Sequence changes in a minibinder against the bacterial ABC transporter Uup C-terminal domain-containing protein

Target sequence: MLDNERLTRRGLLAEKEQRLRQLESSMQGDIHAVRLALEPFAPLHEIRPDQAAAQAVELAGKHAEYMGLREEIAALKRALGMAGN

Starting binder sequence: SEAERAAEEFIRLIARAFGVDEDEVRRIFRRALERLGPEQRMLAKGYVLLKYADDVEVLLETGEPPSPEEIRRVIQSVFDDIDRFAEVLRRQ

This is the structural model for those sequences.
């Protein structure tokens, strides 16, 4: 691996890991919102299934981005020799 | 309807995210929902949403996504034991 390419990949890796942490925090919020819409209320007429579904769609979109970002990070780590040594 | 569109989008996103056969998930939902009254349908959908949130939380905590067979099993179990899920919700 060329030295300039290695430095560029290290910078990109750090940026993507920061994005991953931000995404994890946002997804935890969505997880909590789904639970609040369905779990804290005992009577069935008080749960909010439409709100829970909307929050779960947002979570699912972020979940797909999260999985893609994990693959990009793994690929960068392999290119930098971080996973194989 | 909006509810039907949201459910279809959710099924599609779930199938993509976990690598589960979208048509199989849809067939399980359709077959089971035809046997349930409106209240039980709402509870079954709620239970699936709660189990999905739990699975994503496990992914975030452990880094290990659930297998496609595990998601399939969760969906099937909702319809096999809806009364137990309803009782859990009523205790809160």
């Amino acid at each position: 691996m060329l030295d300039n390419e290695r430095l560029t990949r290290r910078g990109l890796l750090a940026e993507k890991e920061q994005r991953l942490r931000q995404l994890e925090s946002s997804m935890q919020g969505d997880i909590h919102a789904v639970r609040l819409a369905l779990e804290p209320f005992a009577p069935l007429h008080e749960i909010r299934p439409d709100q829970a579904a909307a929050q779960a769609v947002e979570l699912a979109g972020k979940h797909a981005e999260y999985m893609g970002l994990r693959e990009e990070i793994a690929a960068l780590k392999r290119a930098l020799g971080m996973a194989g040594n | 309807s909006e509810a039907e569109r949201a459910a279809e989008e959710f099924i599609r996103l779930i199938a993509r995210a976990f690598g589960v056969d979208e048509d199989e998930v849809r067939r399980i939902f359709r077959r089971a929902l035809e046997r349930l009254g409106p209240e039980q349908r709402m509870l079954a959908k709620g239970y699936v949403l709660l189990k999905y949130a739990d699975d994503v939380e496990v992914l975030l905590e452990t880094g290990e996504p659930p297998s496609p067979e595990e998601i399939r099993r969760v969906i099937q179990s909702v319809f096999d034991d809806i009364d137990r899920f309803a009782e859990v919700l009523r205790r809160q």

All structures and effects on binding described here come from computation, and none has been measured.

The first design changes the binder at L49A, G63A and R90M, and is far less likely to bind, by the model. No reliable complex is predicted. In the starting design, binder L49 rests against target A52 and A53, and the backbone of G63 hydrogen-bonds to target R70, while R90 has no stable contact. Either shortening the leucine or restricting the glycine's loop could be responsible. The starting design remains the incumbent.

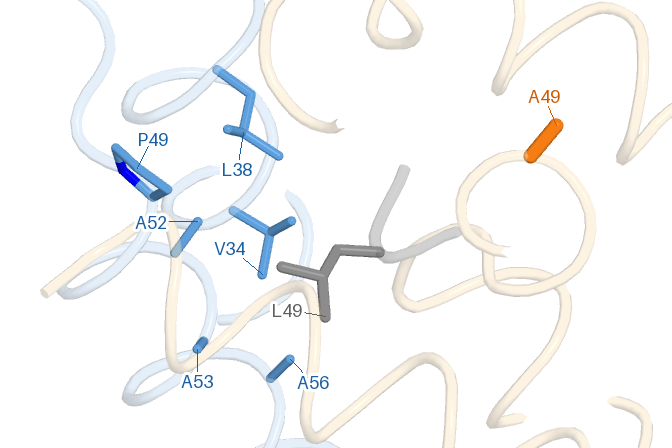
L49A overlaid on the earlier pose, with the old side chain in gray, the new one in orange and target residues, including A52, A53 and A56, in blue. These views use one predicted model apiece and draw its polar contacts as dashes; only those that persist from model to model count as bonds in the text.

Combining L49N, L50A and Q92R is predicted to impair binding severely, and the changes are dropped. The model cannot place this binder with confidence. Asparagine brings a polar amide to a position facing target A52 and A53, and alanine removes most of the side chain that covered target R35 and L38. These losses probably matter more than the change at Q92, which had no lasting contact.

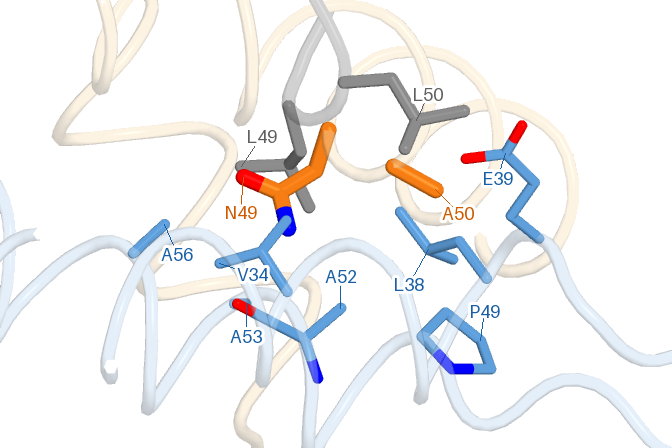
L49N and L50A overlaid on the earlier pose, near target L38, A52 and A53.

The single change A17L ranks far higher and becomes the incumbent. Alanine at this site in the binder's first helix only grazes target H63, whereas leucine lies against target A56. A salt bridge also appears between binder K45 and target D50. The larger nonpolar side chain plausibly fills space left open by the target's small alanine.

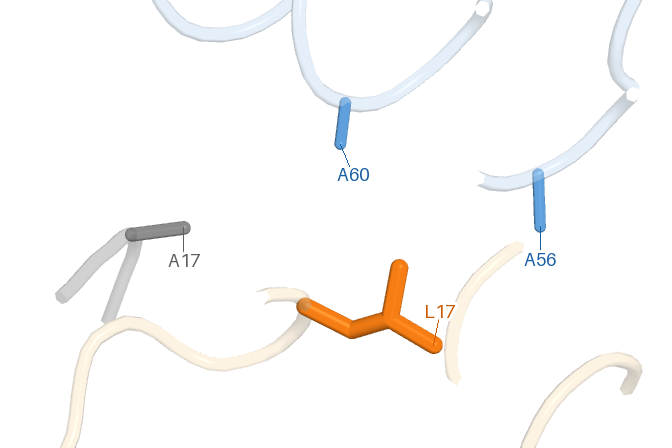
A17L beside target A56 and A60, with the old binder overlaid on the new pose.

V56I, made on this new incumbent, ranks far lower and is not kept. Binder V56, in the third helix, sits among target I31, L59 and H63, and with isoleucine no dependable binding arrangement emerges. The site may be too snug for an extra carbon in this particular background.

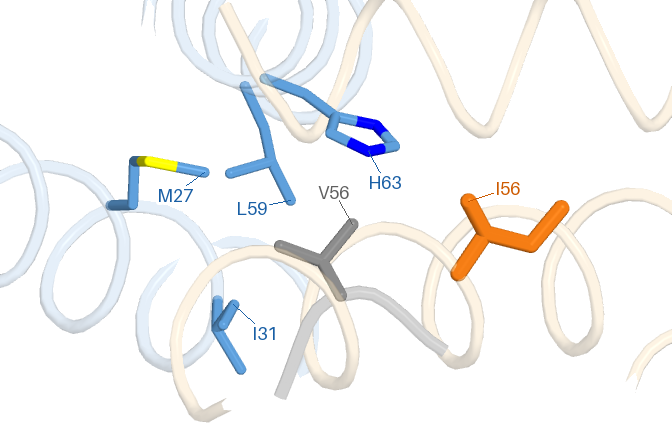
V56I overlaid on the earlier pose, among target I31, L59 and H63.

A design with L13K, L43V and L50F is much less likely to bind, by the model, so the incumbent stands. Binder position 13 gives up a faint contact with target V57. V43 still reaches target L44, and F50 still meets target R35 and L38, but both positions lose target F41. The binder shifts, breaking the contacts of its L17 with target A56 and its K45 with target D50. The bulky ring may displace the helix, although the three changes cannot be separated.

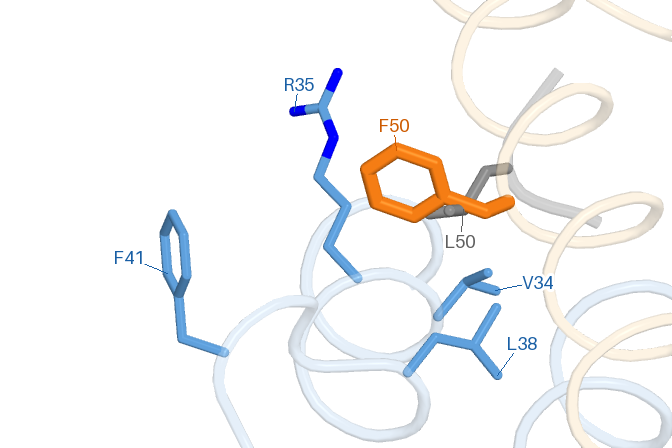
L50F with target V34, R35, L38 and F41.

Together, Q40N, V56I and L59E are predicted to improve binding, and all three are carried forward. Binder position 40 has no stable contact before or after. I56 keeps target L59 and H63 but leaves I31. The binder's L59 lay against target H63, Y66 and M67, and the glutamate replacing it hydrogen-bonds to H63 while still touching Y66. The pose moves: binder L17 trades target A56 for A60, F18 also meets A60, and Y47 hydrogen-bonds to the backbone of target L38, while binder E39 and M42 leave target L44. This repositioning may explain why isoleucine, unfavorable alone, is accommodated here.

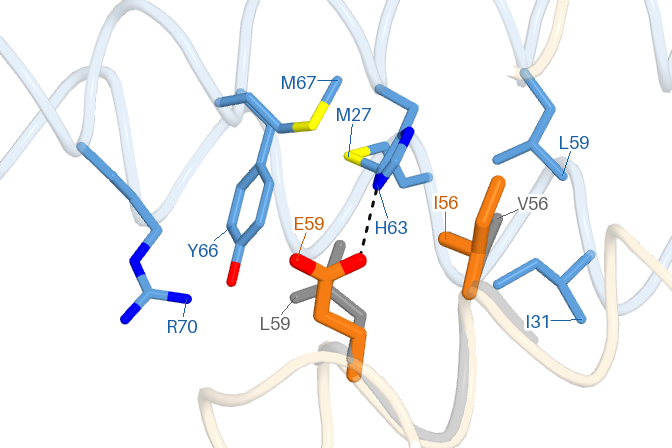
V56I and L59E with target I31, L59, H63 and Y66.

With A53P the design ranks far lower and is set aside. Binder A53 touches target I31 from within the third helix, and the proline version has no convincing pose. Proline lacks the backbone hydrogen needed for helical hydrogen bonding, so it probably distorts the helix that supplies most of the interface.

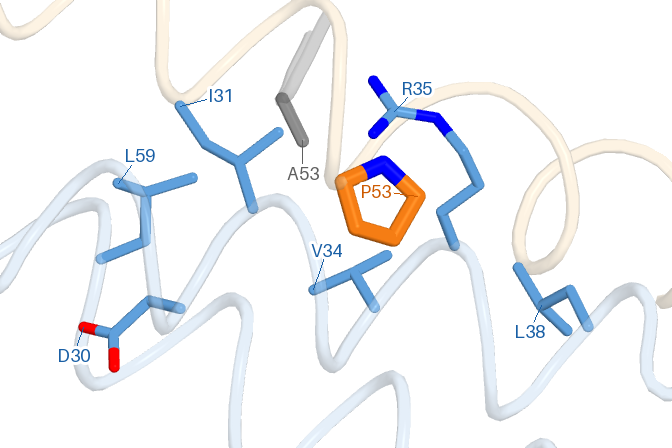
A53P overlaid on the earlier pose, near target I31, V34 and R35.

The combination of D54I, F85M and V88A is more likely to bind, by the model, and takes over as the incumbent. Binder position 54 exchanges a salt bridge with target R35 for nonpolar contact with the same residue. In the fourth helix, M85 retains target I47 and adds P40, while position 88 goes from brushing target F41 to brushing L44. Binder D81 and R84 now meet target P40, and R84 also meets F41, though binder E59 loses target Y66. Broader coverage of the target loop around P40 may contribute to the gain.

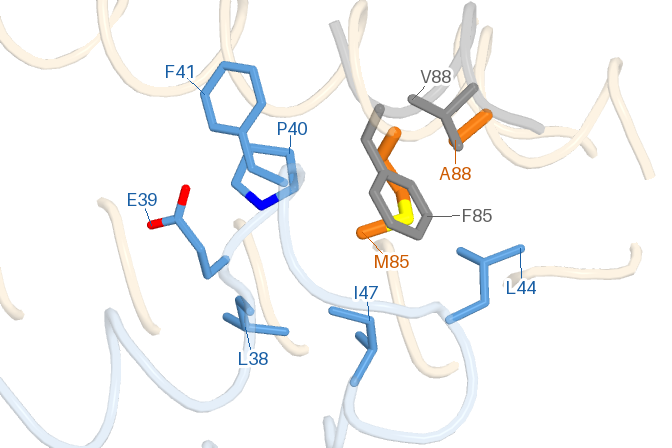
F85M and V88A with target P40, F41, L44 and I47.

M42Q leaves predicted binding essentially unchanged, and the incumbent keeps its methionine. Both side chains lie against target P49, which suggests that this contact can be made by a polar residue of similar length.

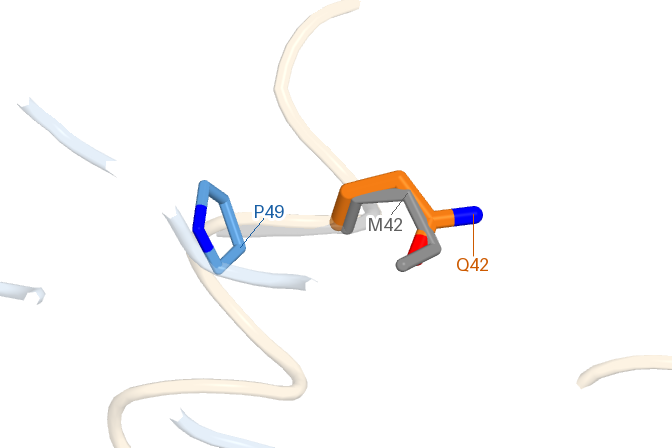
M42Q beside target P49.

Introducing G46A, E57M and L89N is predicted to impair binding greatly, and none is retained. The complex is no longer well defined. In the incumbent, binder E57 touches target I31 and pairs with R35, L89 covers target L44, and G46 lies just within reach of target L38. Loss of the charge pair, a polar residue at a hydrophobic contact and crowding by a new methyl group are all possible causes.

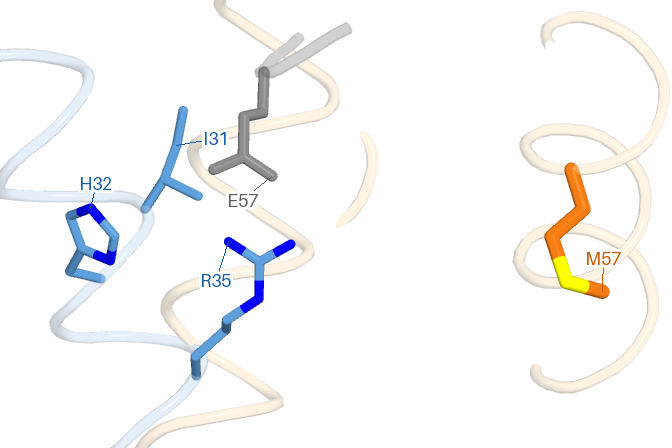
E57M overlaid on the earlier pose, near target I31, H32 and R35.

The design carrying L49V, L50R and M85K ranks far below the incumbent. Binder V49 keeps target A56 but exchanges A53 for V34. R50 contacts target V34, R35 and L38 as the leucine did, but places a positive charge close to R35, where repulsion is likely. K85 holds target P40 and loses I47. The contacts of binder L43 with target P49 and of binder R84 with target P40 also disappear.

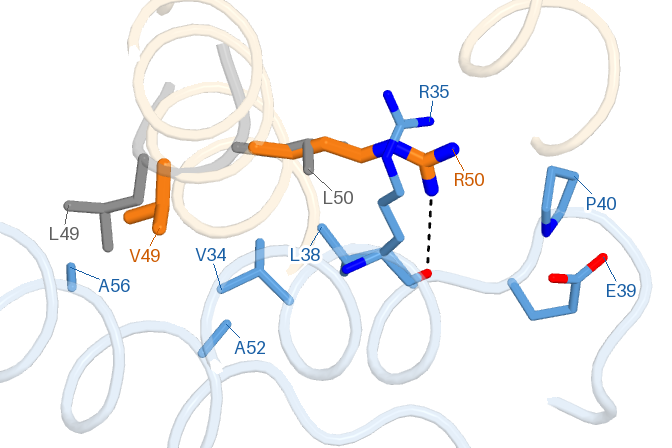
L50R and L49V with target V34, R35, L38 and A56.

The reversion I54D ranks lower, so isoleucine stays. Aspartate restores the salt bridge to target R35, yet binder L43 loses target P49, and binder D81 and R84 lose target P40. Because this design isolates position 54, it supports a role for D54I in the earlier gain. Nonpolar contact along the arginine side chain appears to seat the binder better than a charge pair does here, perhaps because binder E57 already supplies one.

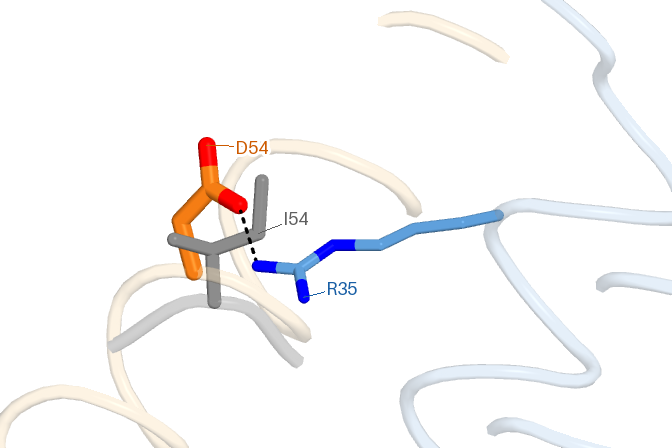
I54D beside target R35.

E57P makes the binder far less likely to bind, by the model, and is rejected. No trustworthy pose is found. Proline removes the side chain that touches target I31 and pairs with R35, and it may also bend the third helix.

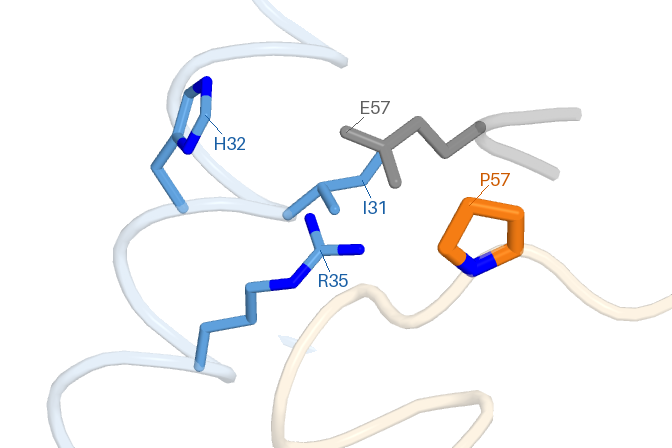
E57P overlaid on the earlier pose, near target I31, H32 and R35.

When L17V, G63K and A88D are made together, the design ranks far lower and the incumbent is unchanged. The model does not settle on a complex. Valine may be too short to span target V57 and A60 as L17 does, and lysine may alter the binder loop whose backbone bonds to target R70. Aspartate also puts a charge near the nonpolar target L44.

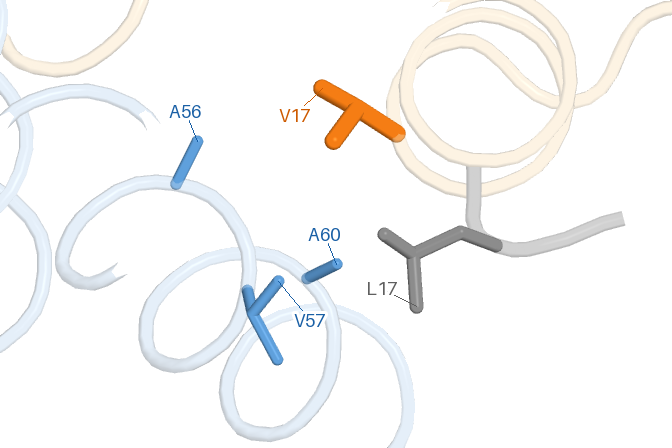
L17V overlaid on the earlier pose, near target A56, V57 and A60.

For L49A, E59F and M85R, the prediction is sharply impaired binding, and the design is discarded. Binder A49 only skims the patch around target A53 and A56 that leucine covered. F59 gives up the hydrogen bond to target H63 and lies against Y66, M67 and R70. R85 replaces contact with target P40 and I47 by hydrogen bonds to the backbone of L38 and E39. Elsewhere, binder F10, L13 and M42 gain target A53, V57 and D50, respectively, while binder Y47 loses its hydrogen bond, R84 loses target P40 and Q92 loses target L44. The new contacts apparently do not make up for those displaced.

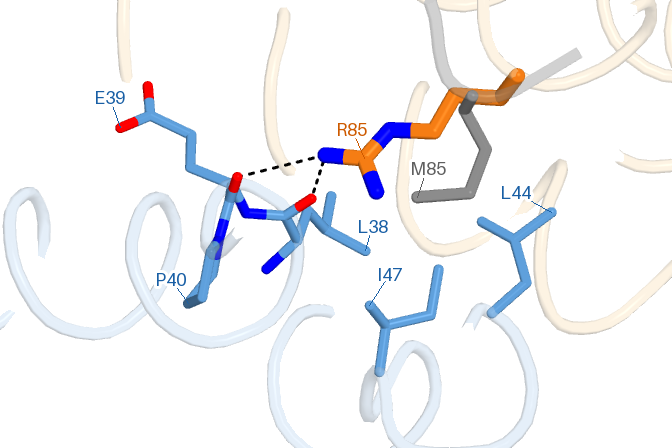
M85R with target L38, E39, P40 and I47.

A design combining L43A, L50R and I56L ranks much lower and is not adopted. Its placement on the target is uncertain. Alanine shortens the side chain that reached target P49, arginine again risks repulsion from target R35, and leucine reshapes the residue lying against target L59 and H63.

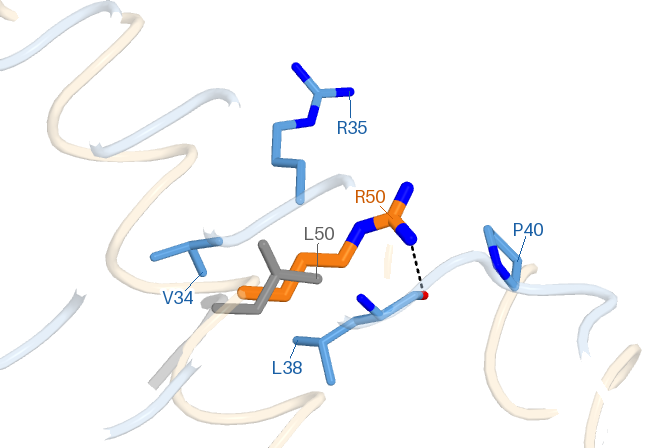
L50R with target V34, R35, L38 and P40.

I54F, E57D and L60K are jointly predicted to impair binding heavily, leaving the incumbent in place. There is no reliable pose to inspect. Lysine introduces a charge where binder L60 covered target M27 and Y66, aspartate may fall short of target R35, and phenylalanine may crowd that same arginine.

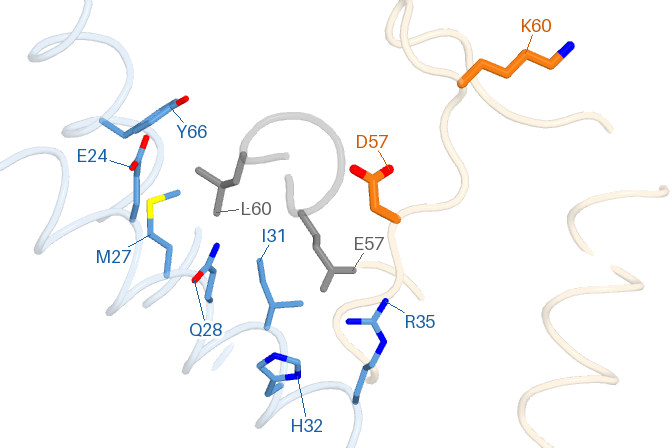
L60K and E57D overlaid on the earlier pose, near target M27, I31, R35 and Y66.

With F18I, M42E and A53R, binding is far less likely, by the model, and the changes are not carried forward. No clear complex forms in the prediction. Binder A53 lightly touches target I31 and L59, a nonpolar setting that probably suits a long, charged arginine poorly. The other changes remove the aromatic ring next to target A60 and put a charge beside target P49.

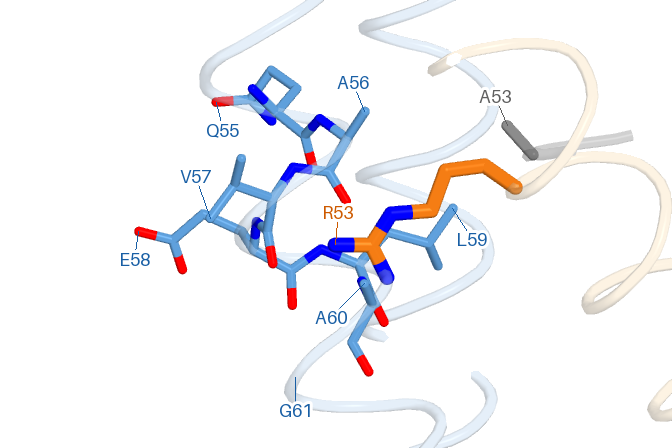
A53R overlaid on the earlier pose, near target A56, L59 and A60.

The set L50R, E59F and M85K ranks far lower than the incumbent and yields no credible pose. Each change has appeared in another low-ranking design, but never alone. Repulsion from target R35, loss of the hydrogen bond to target H63 and poorer contact with target I47 could all contribute.

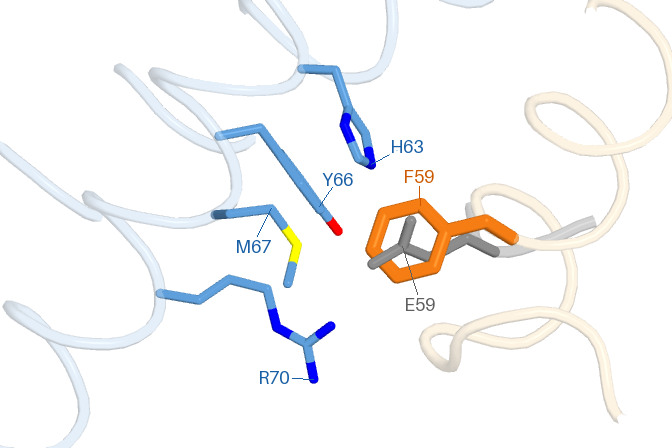
E59F with target H63, Y66, M67 and R70.

The best design overall carries A17L, Q40N, D54I, V56I, L59E, F85M and V88A. It ranks far higher than the starting design, and its interface is predicted with confidence.

Final binder sequence: SEAERAAEEFIRLIARLFGVDEDEVRRIFRRALERLGPENRMLAKGYVLLKYAIDIEVELETGEPPSPEEIRRVIQSVFDDIDRMAEALRRQ

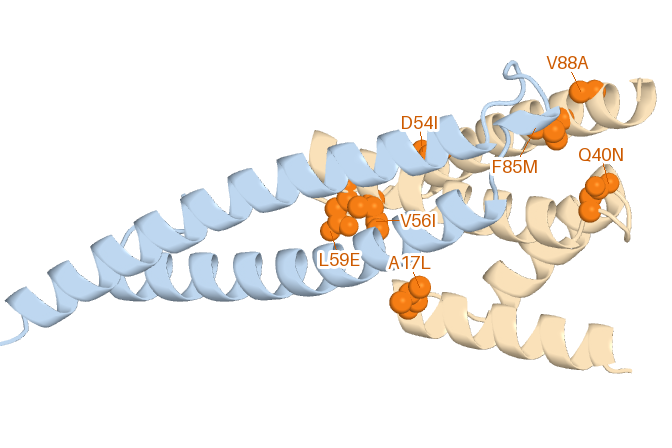
The final complex, with the target in pale blue, the binder in pale orange and the side chains that differ from the start as orange spheres.

Against this target, the predictions favor a largely hydrophobic face built around the binder's third helix. L49 covers target A53 and A56, L50 covers target V34, R35 and L38, I56 meets target L59 and H63, and L60 meets target M27 and Y66. The two gains supported by single changes are leucine over alanine at binder position 17, which ends up against target V57 and A60, and isoleucine over aspartate at position 54, alongside target R35. The fourth helix extends the interface through D81, R84, M85 and L89 to target P40, F41, L44 and I47. The favored design also has polar contacts from binder E57 to target R35, E59 to target H63, Y47 to the backbone of target L38, and the G63 backbone to target R70. Binder position 42 accepts either methionine or glutamine.

The predictions disfavor proline at binder positions 53 and 57. They also disfavor designs with a smaller or polar residue at 49, alanine, phenylalanine or arginine at 50, a positive charge at 53, 60 or 85, or a replacement for G63, although that evidence comes only from combined changes. Isoleucine at position 56 is strongly disfavored alone but accepted alongside Q40N and L59E, so it is best judged together with the rest of the binder.